User: The target is an M23 family metallopeptidase.

Target sequence: MSAGGLGAFGPAAPDPASTRWSWPLSPKPDVLRIFDPPDKPWLSGHRGVDVGPASDGGKVTAPSDGMVTFAGVVVDRPVLTLDHGDGLKSSFEPVTSELKAGDVVRKGQVIGIVEPGHCGLSPCLHWGVRRGGDYLNPLSFVADLRPSILLPLS

Starting minibinder: QNLEEMSEEDYEFFKDMFEFATITKKEKASGKITAEQYEDIQDSMMSYFSDYSDRNPGNLELMPEVFKRMREYFESDDDSFSFEDFLRR

In silico complex, binder last:
């Protein structure tokens, strides 16, 4: 979890099955491009993950409970943004949605449709997670993070 | 560095970003979008700069100054000057 935020491992480790985020595509997608944030804002890099293939219909589901903060086109790509609370937000592109800012969503709810063109021949989803200005690795939210006894090897 | 000496491809890209930023600033000022929506739009626009850098590795010397000016423009209340004025600052 070299790229994950420290806050993802908070002091009271909750039951991973009840707090783990779900993948935003079903069935569980492959990771097509990893999280690789740029050292400077203008440099080459990747502020989220690309996952796919998007299944038939291209349905995207909410990885956790949240509220839509933005649904619209930015320059020429449709974007959907969720606020999950505690300063955490997800962004999804290229995703069209009938939801509007202020709509509340639950984990697993269909929130939009992946549009084609992002990953060549097959539609794929760019999923970003951030807290404020800090980008976080989305995979750290879907992984099994149950504490390991091995960490106290001192 | 003198941004007015950029390639035609760089000019077109930065002009498109500037024009979209101007539209978005006016929508925020008029109340058509909220401050939070403005921040979400800015986050999405960051990917365009990284995508462009992926495709155009030779333009990296211009990017720090363009990014600095673009960030200052996003943070200002001024939406009245042209892209040409932006380049001359």
């Amino acid at each position: 979890m070299s790229a994950g935020g420290l806050g993802a491992f908070g002091p009271a480790a909750p039951d991973p099955a009840s707090t783990r985020w779900s993948w935003p595509l079903s069935p569980k997608p492959d990771v097509l491009r990893i999280f690789d944030p740029p050292d400077k804002p203008w440099l080459s890099g990747h502020r989220g993950v690309d996952v796919g293939p998007a299944s038939d219909g291209g349905k995207v589901t909410a990885p956790s409970d949240g509220m839509v903060t933005f649904a619209g086109v930015v320059v020429d790509r449709p974007v959907l943004t969720l606020d999950h609370g505690d300063g955490l937000k997800s962004s999804f592109e290229p995703v069209t949605s009938e939801l509007k800012a202020g709509d509340v969503v639950r984990k697993g709810q269909v929130i939009g449709i992946v549009e084609p063109g992002h990953c060549g021949l097959s539609p794929c989803l760019h999923w970003g997670v951030r807290r404020g200005g800090d980008y976080l690795n989305p995979l750290s939210f879907v992984a099994d993070l149950r504490p390991s006894i091995l960490l106290p090897l001192s | 560095q003198n941004l007015e000496e950029m390639s035609e491809e760089d000019y077109e890209f930065f002009k498109d970003m500037f024009e979209f930023a101007t539209i978005t600033k006016k929508e925020k000022a008029s109340g058509k979008i909220t401050a939070e929506q403005y921040e979400d739009i800015q986050d999405s626009m960051m990917s365009y700069f990284s995508d462009y850098s992926d495709r155009n590795p030779g333009n990296l010397e211009l990017m720090p100054e363009v990014f600095k000016r673009m960030r200052e423009y996003f943070e200002s209340d001024d939406d009245s000057f042209s892209f040409e004025d932006f380049l001359r600052r």

All structures and binding outcomes here are computational predictions, and none has been measured. What does D40K do to the binder?

Reply: The modelled interface deteriorates sharply. Binder Asp40 forms salt bridges with target Lys89 and Arg130, hydrogen-bonds to Thr69 and rests against Phe70 and Thr81. With lysine, the binder cannot be placed reliably, probably because a positive charge now faces basic side chains. The starting design remains the parent.

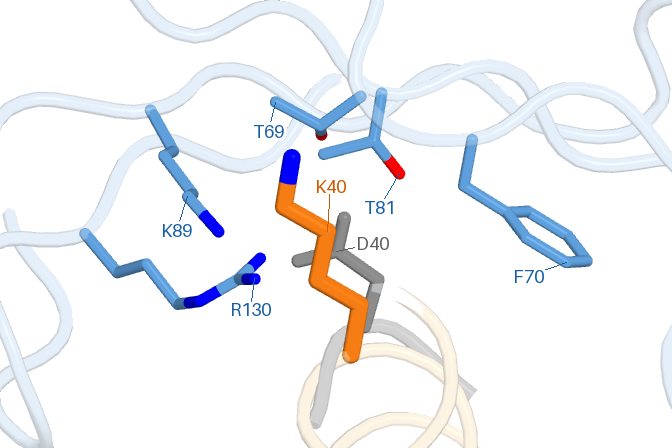
D40K laid onto the parent's pose, with the old side chain gray, the new one orange and target residues, including Lys89 and Arg130, blue. Here and below, any dashes link polar atoms that lie close in one sampled model; the description keeps to bonds found in a majority of the models.

User: What about F20D/D40S?

Reply: This variant's modelled interface deteriorates, so it is dropped. Binder Ser40 still touches target Phe70 but has no salt bridges. Binder Phe20 lies against target Val74 and Val75, whereas Asp20 keeps only Val75, hydrogen-bonding to its backbone. Lost charge pairing, lost hydrophobic cover or both could be responsible.

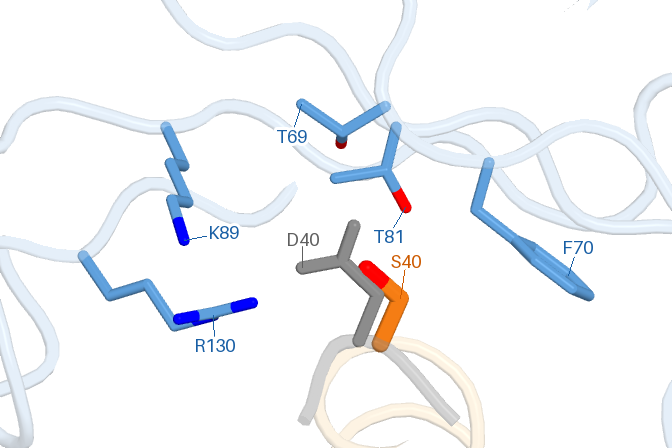
D40S beside target Phe70, Lys89 and Arg130.

User: How does E36V fare?

Reply: The modelled interface is essentially unchanged, and the parent stays. Valine keeps the contact with target Thr69, while shedding both a salt bridge to Lys89 and a like-charge approach to Asp83. That loss and that relief may cancel.

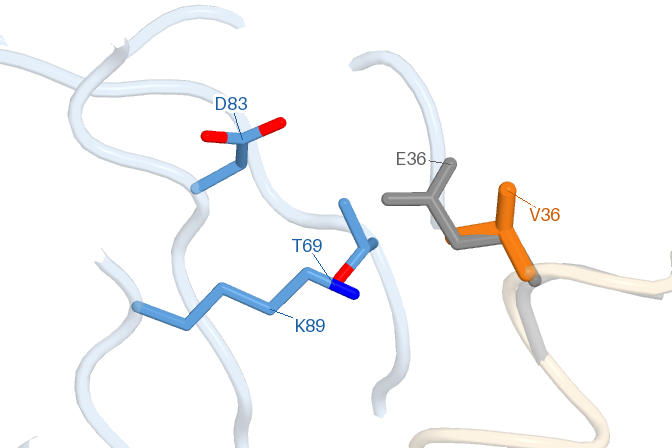
E36V near target Thr69, Asp83 and Lys89.

User: And M46Q?

Reply: It makes little difference to the modelled interface and is not kept. Binder Met46 leans on target Pro41 and Arg47. Glutamine preserves the backbone hydrogen bond to Arg47 and exchanges the packing for a hydrogen bond to target Tyr135, apparently an even trade.

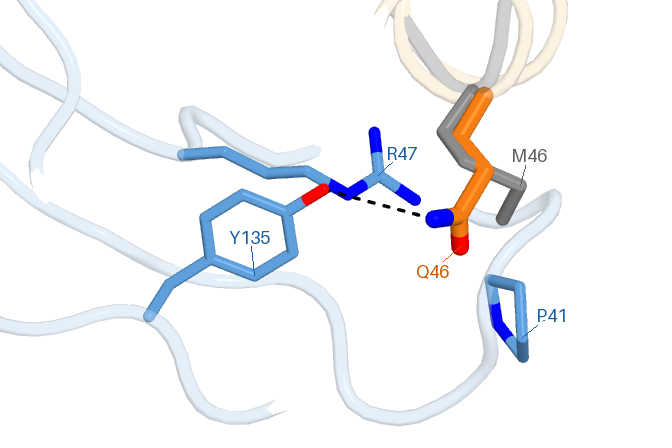
M46Q with target Pro41, Arg47 and Tyr135.

User: What happens with D54E?

Reply: The modelled interface improves, and this variant becomes the parent. Binder Glu54 retains the salt bridge to target Arg33 and loses the hydrogen bond to target Ser44. The longer side chain may reach the arginine more comfortably, though the contacts alone don't explain the gain.

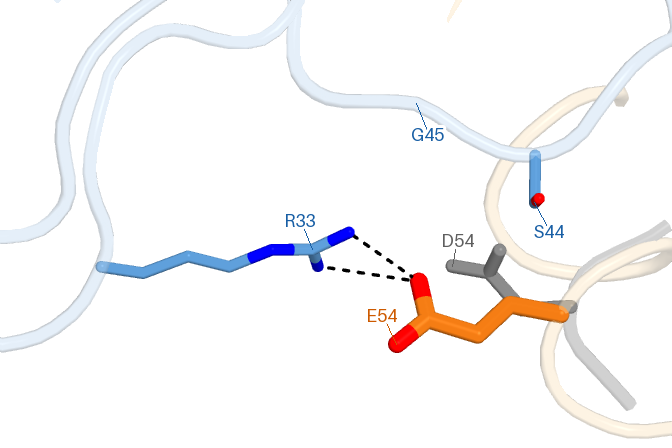
D54E beside target Arg33, Ser44 and Gly45.

User: What does S50I do?

Reply: The modelled interface deteriorates severely, so serine stays. In the parent, binder Ser50 hydrogen-bonds to target Arg47 and to the loop backbone at Pro41 and Leu43. The variant has no dependable binding pose. Isoleucine lacks the hydroxyl, and its branched side chain probably crowds the loop.

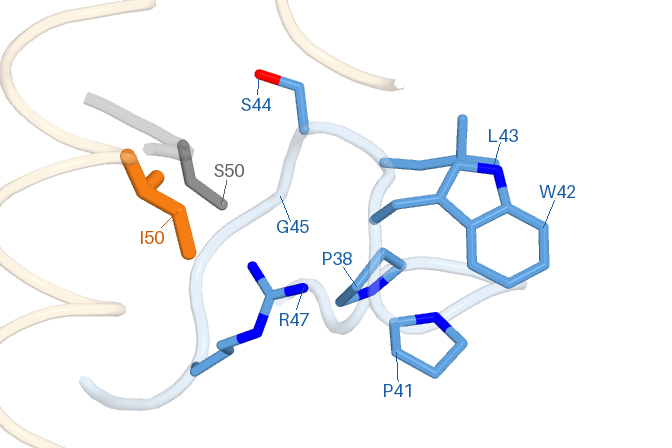
S50I against the target loop around Pro41, Leu43 and Arg47.

User: And E36Q/I41F?

Reply: There is a large deterioration in the modelled interface, and neither substitution is kept. Binder Glu36 pairs with target Lys89 in the parent, while Ile41 nestles against target Phe70 and Val74. The variant's placement is uncertain. Phenylalanine may be too bulky for that patch, but its effect cannot be separated from the glutamine's.

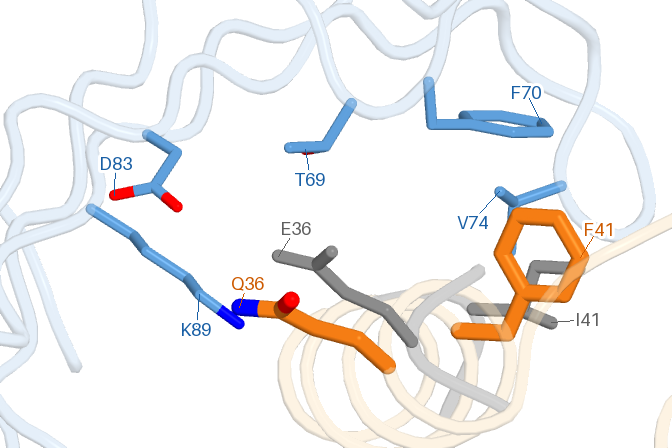
E36Q/I41F with target Thr69, Phe70, Val74 and Lys89.

User: How about S50Y?

Reply: The modelled interface deteriorates, leaving the parent in place. Tyrosine loses serine's hydrogen bonds and only grazes target Trp42, Leu43 and Arg47. Elsewhere, binder Ser47 gains a hydrogen bond to target Glu93, but binder Ile41 and Tyr48 lose contacts with target Val74. The ring seems to fit poorly and may shift the helix.

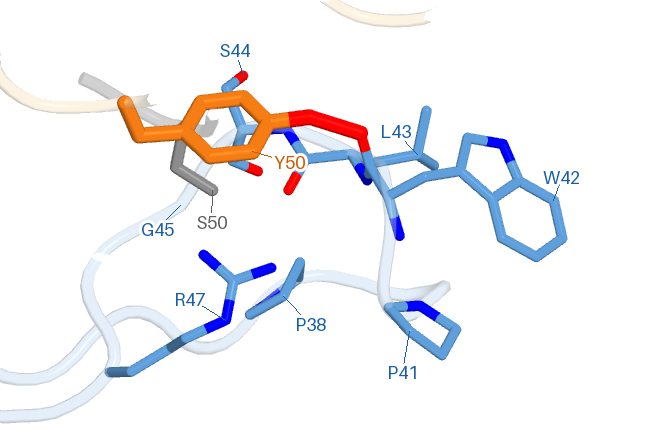
S50Y near target Trp42, Leu43 and Arg47.

User: What comes of E39R/D51E?

Reply: The modelled interface holds about level, and the pair is not adopted. Binder Glu39 hardly reaches target Arg130, and Arg39 finds no lasting partner. Binder Glu51 keeps aspartate's salt bridge to target Arg77. A peripheral substitution plus a charge-preserving one would plausibly change little.

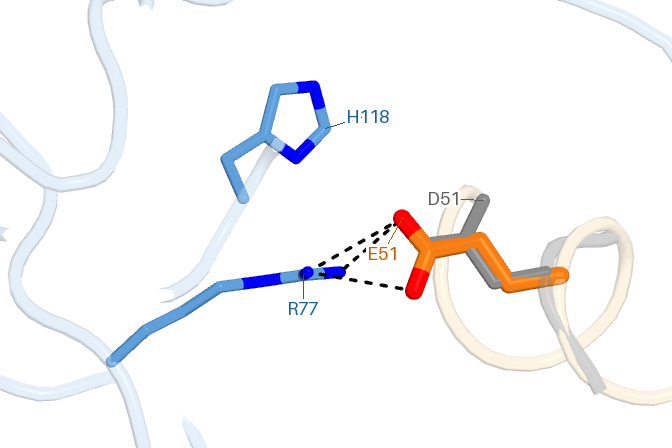
D51E beside target Arg77 and His118.

User: What about E36L?

Reply: With leucine, the modelled interface deteriorates, so Glu36 stays. The salt bridge to target Lys89 dwindles to a faint touch, and packing against Thr69 disappears. Valine also lacks the bridge but keeps Thr69, which may be why it is tolerated in the earlier parent.

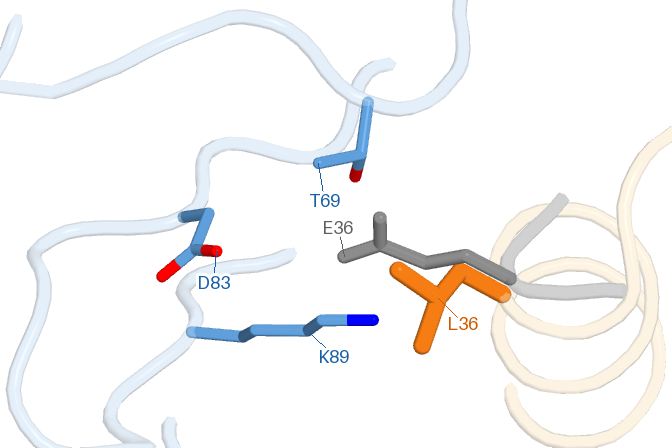
E36L near target Thr69, Asp83 and Lys89.

User: And E39S/P64L?

Reply: The modelled interface deteriorates markedly, and the variant is discarded. Binder position 39 remains at the fringe of target Arg130. Pro64, in the binder's third helix, sits against target Trp42, whereas leucine merely brushes Trp42 and Leu43. Binder Met17 also loses target Val75. Disturbed packing at the tryptophan is a plausible cause, although neither substitution is tested alone.

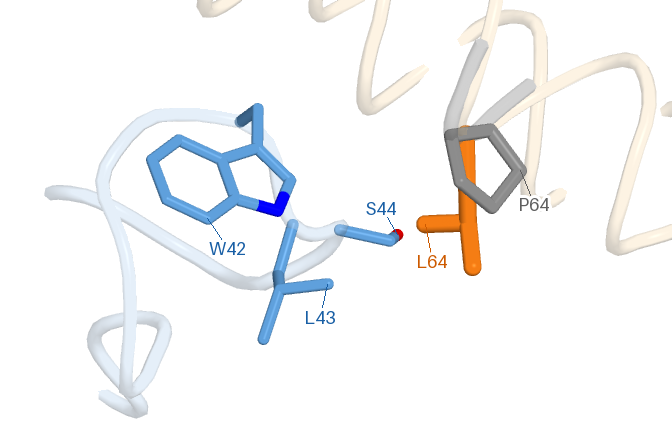
P64L by target Trp42, Leu43 and Ser44, with the parent laid onto the variant's pose.

User: How does Y48W/E54Y do?

Reply: The modelled interface deteriorates, and the parent is retained. Binder Trp48 still lies along target Val75, Asp76 and Arg77, without tyrosine's hydrogen bonds. Binder Tyr54 touches target Arg33 and Gly45 but cannot form a salt bridge, and binder Asp51 switches from target Arg77 to Arg33. Either the larger ring at 48 or the rearranged charge pairing could be the cost.

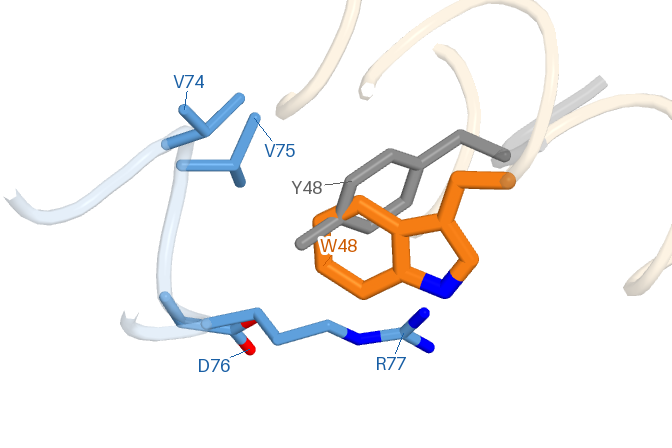
Y48W with target Val74, Val75, Asp76 and Arg77.

User: What does Y48L give?

Reply: The modelled interface improves, making this the new parent. Leucine gives up tyrosine's hydrogen bonds to target Val74, Asp76 and Arg77, and settles against Val74, Val75 and Arg77. Binder Asp43 and Ser47 gain hydrogen bonds to target Ser91 and Glu93, respectively, while some to the target's Trp42 loop are lost. A smaller hydrophobic side chain may suit the valines and let the helix sit better on the target's strands.

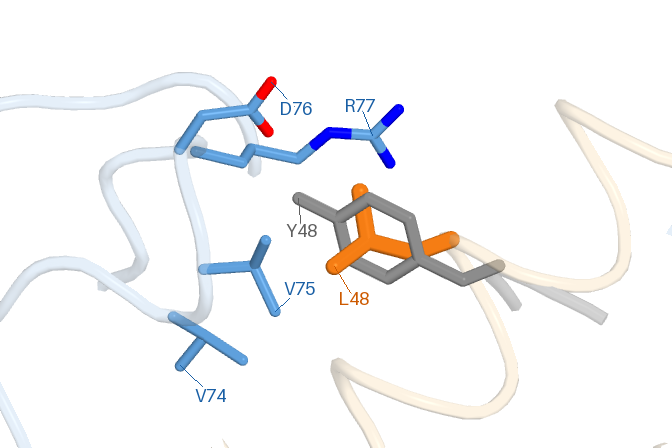
Y48L with target Val74, Val75, Asp76 and Arg77.

User: What about M46Y/S50D?

Reply: Here the modelled interface improves, and both substitutions carry forward. Where binder Ser50 hydrogen-bonds to target Arg47, Asp50 forms a salt bridge and also hydrogen-bonds to the backbone of target Gly45. Binder Tyr46 keeps methionine's contact with Arg47 but not with target Tyr135. A short acid beside the arginine is a reasonable explanation, though the credit belongs to the pair.

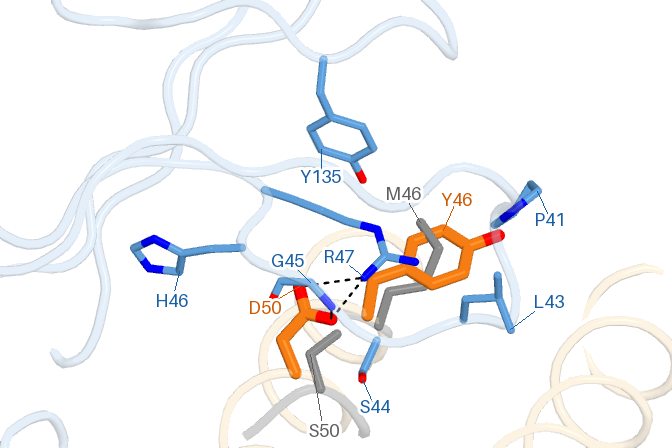
M46Y/S50D near target Gly45, Arg47 and Tyr135.

User: And R55K?

Reply: The modelled interface stays much the same, so the parent stands. Arginine and lysine alike only skim target Gly117 and His118, and exchanging positive residues at this edge probably matters little.

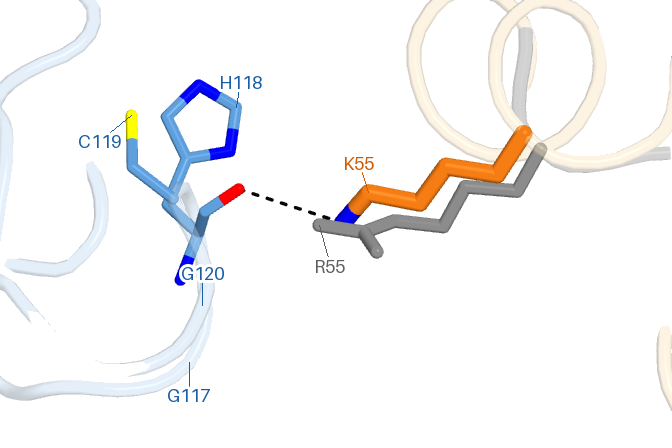
R55K beside target Gly117 and His118.

User: Which design is best overall, and what does this target want?

Reply: The best is M46Y/Y48L/S50D/D54E, whose modelled interface is confidently predicted and greatly improved over the start.

Final sequence: QNLEEMSEEDYEFFKDMFEFATITKKEKASGKITAEQYEDIQDSMYSLFDDYSERNPGNLELMPEVFKRMREYFESDDDSFSFEDFLRR

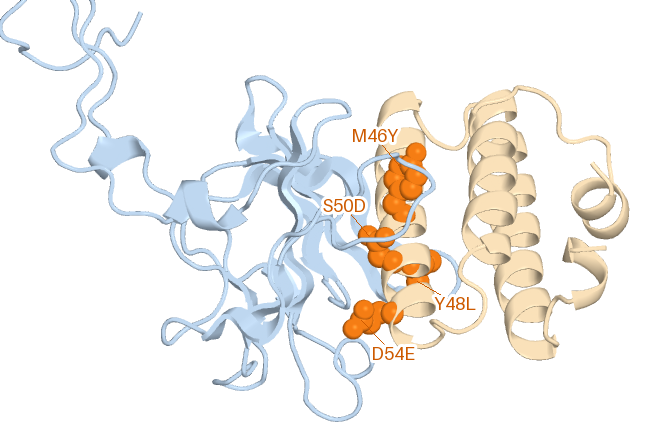
The final complex, with the target pale blue, the binder pale orange and the side chains of M46Y/Y48L/S50D/D54E as orange spheres.

The predictions favor a helix that presents acids to the target's basic residues. Along the binder's second helix, Asp40 meets target Lys89 and Arg130, Asp43 meets Arg130, Asp50 meets Arg47, Asp51 meets Arg77, and Glu54, preferred over aspartate, meets Arg33. Binder Ser44 and Ser47 add hydrogen bonds to target Glu93.

They also favor well-fitted hydrophobic contacts. Binder Phe20, Ile41 and Leu48 cover the target patch of Phe70, Val74 and Val75, with leucine outperforming tyrosine at 48. Binder Pro64 and Phe67 lie against target Leu43 and Trp42. There is some latitude: the binder tolerates valine at 36, glutamine at 46 and lysine at 55.

The predictions argue against a positive charge at binder position 40, bulky side chains at 50 and leucine at 36. F20D/D40S, E36Q/I41F, E39S/P64L and Y48W/E54Y are also disfavored, though only as pairs.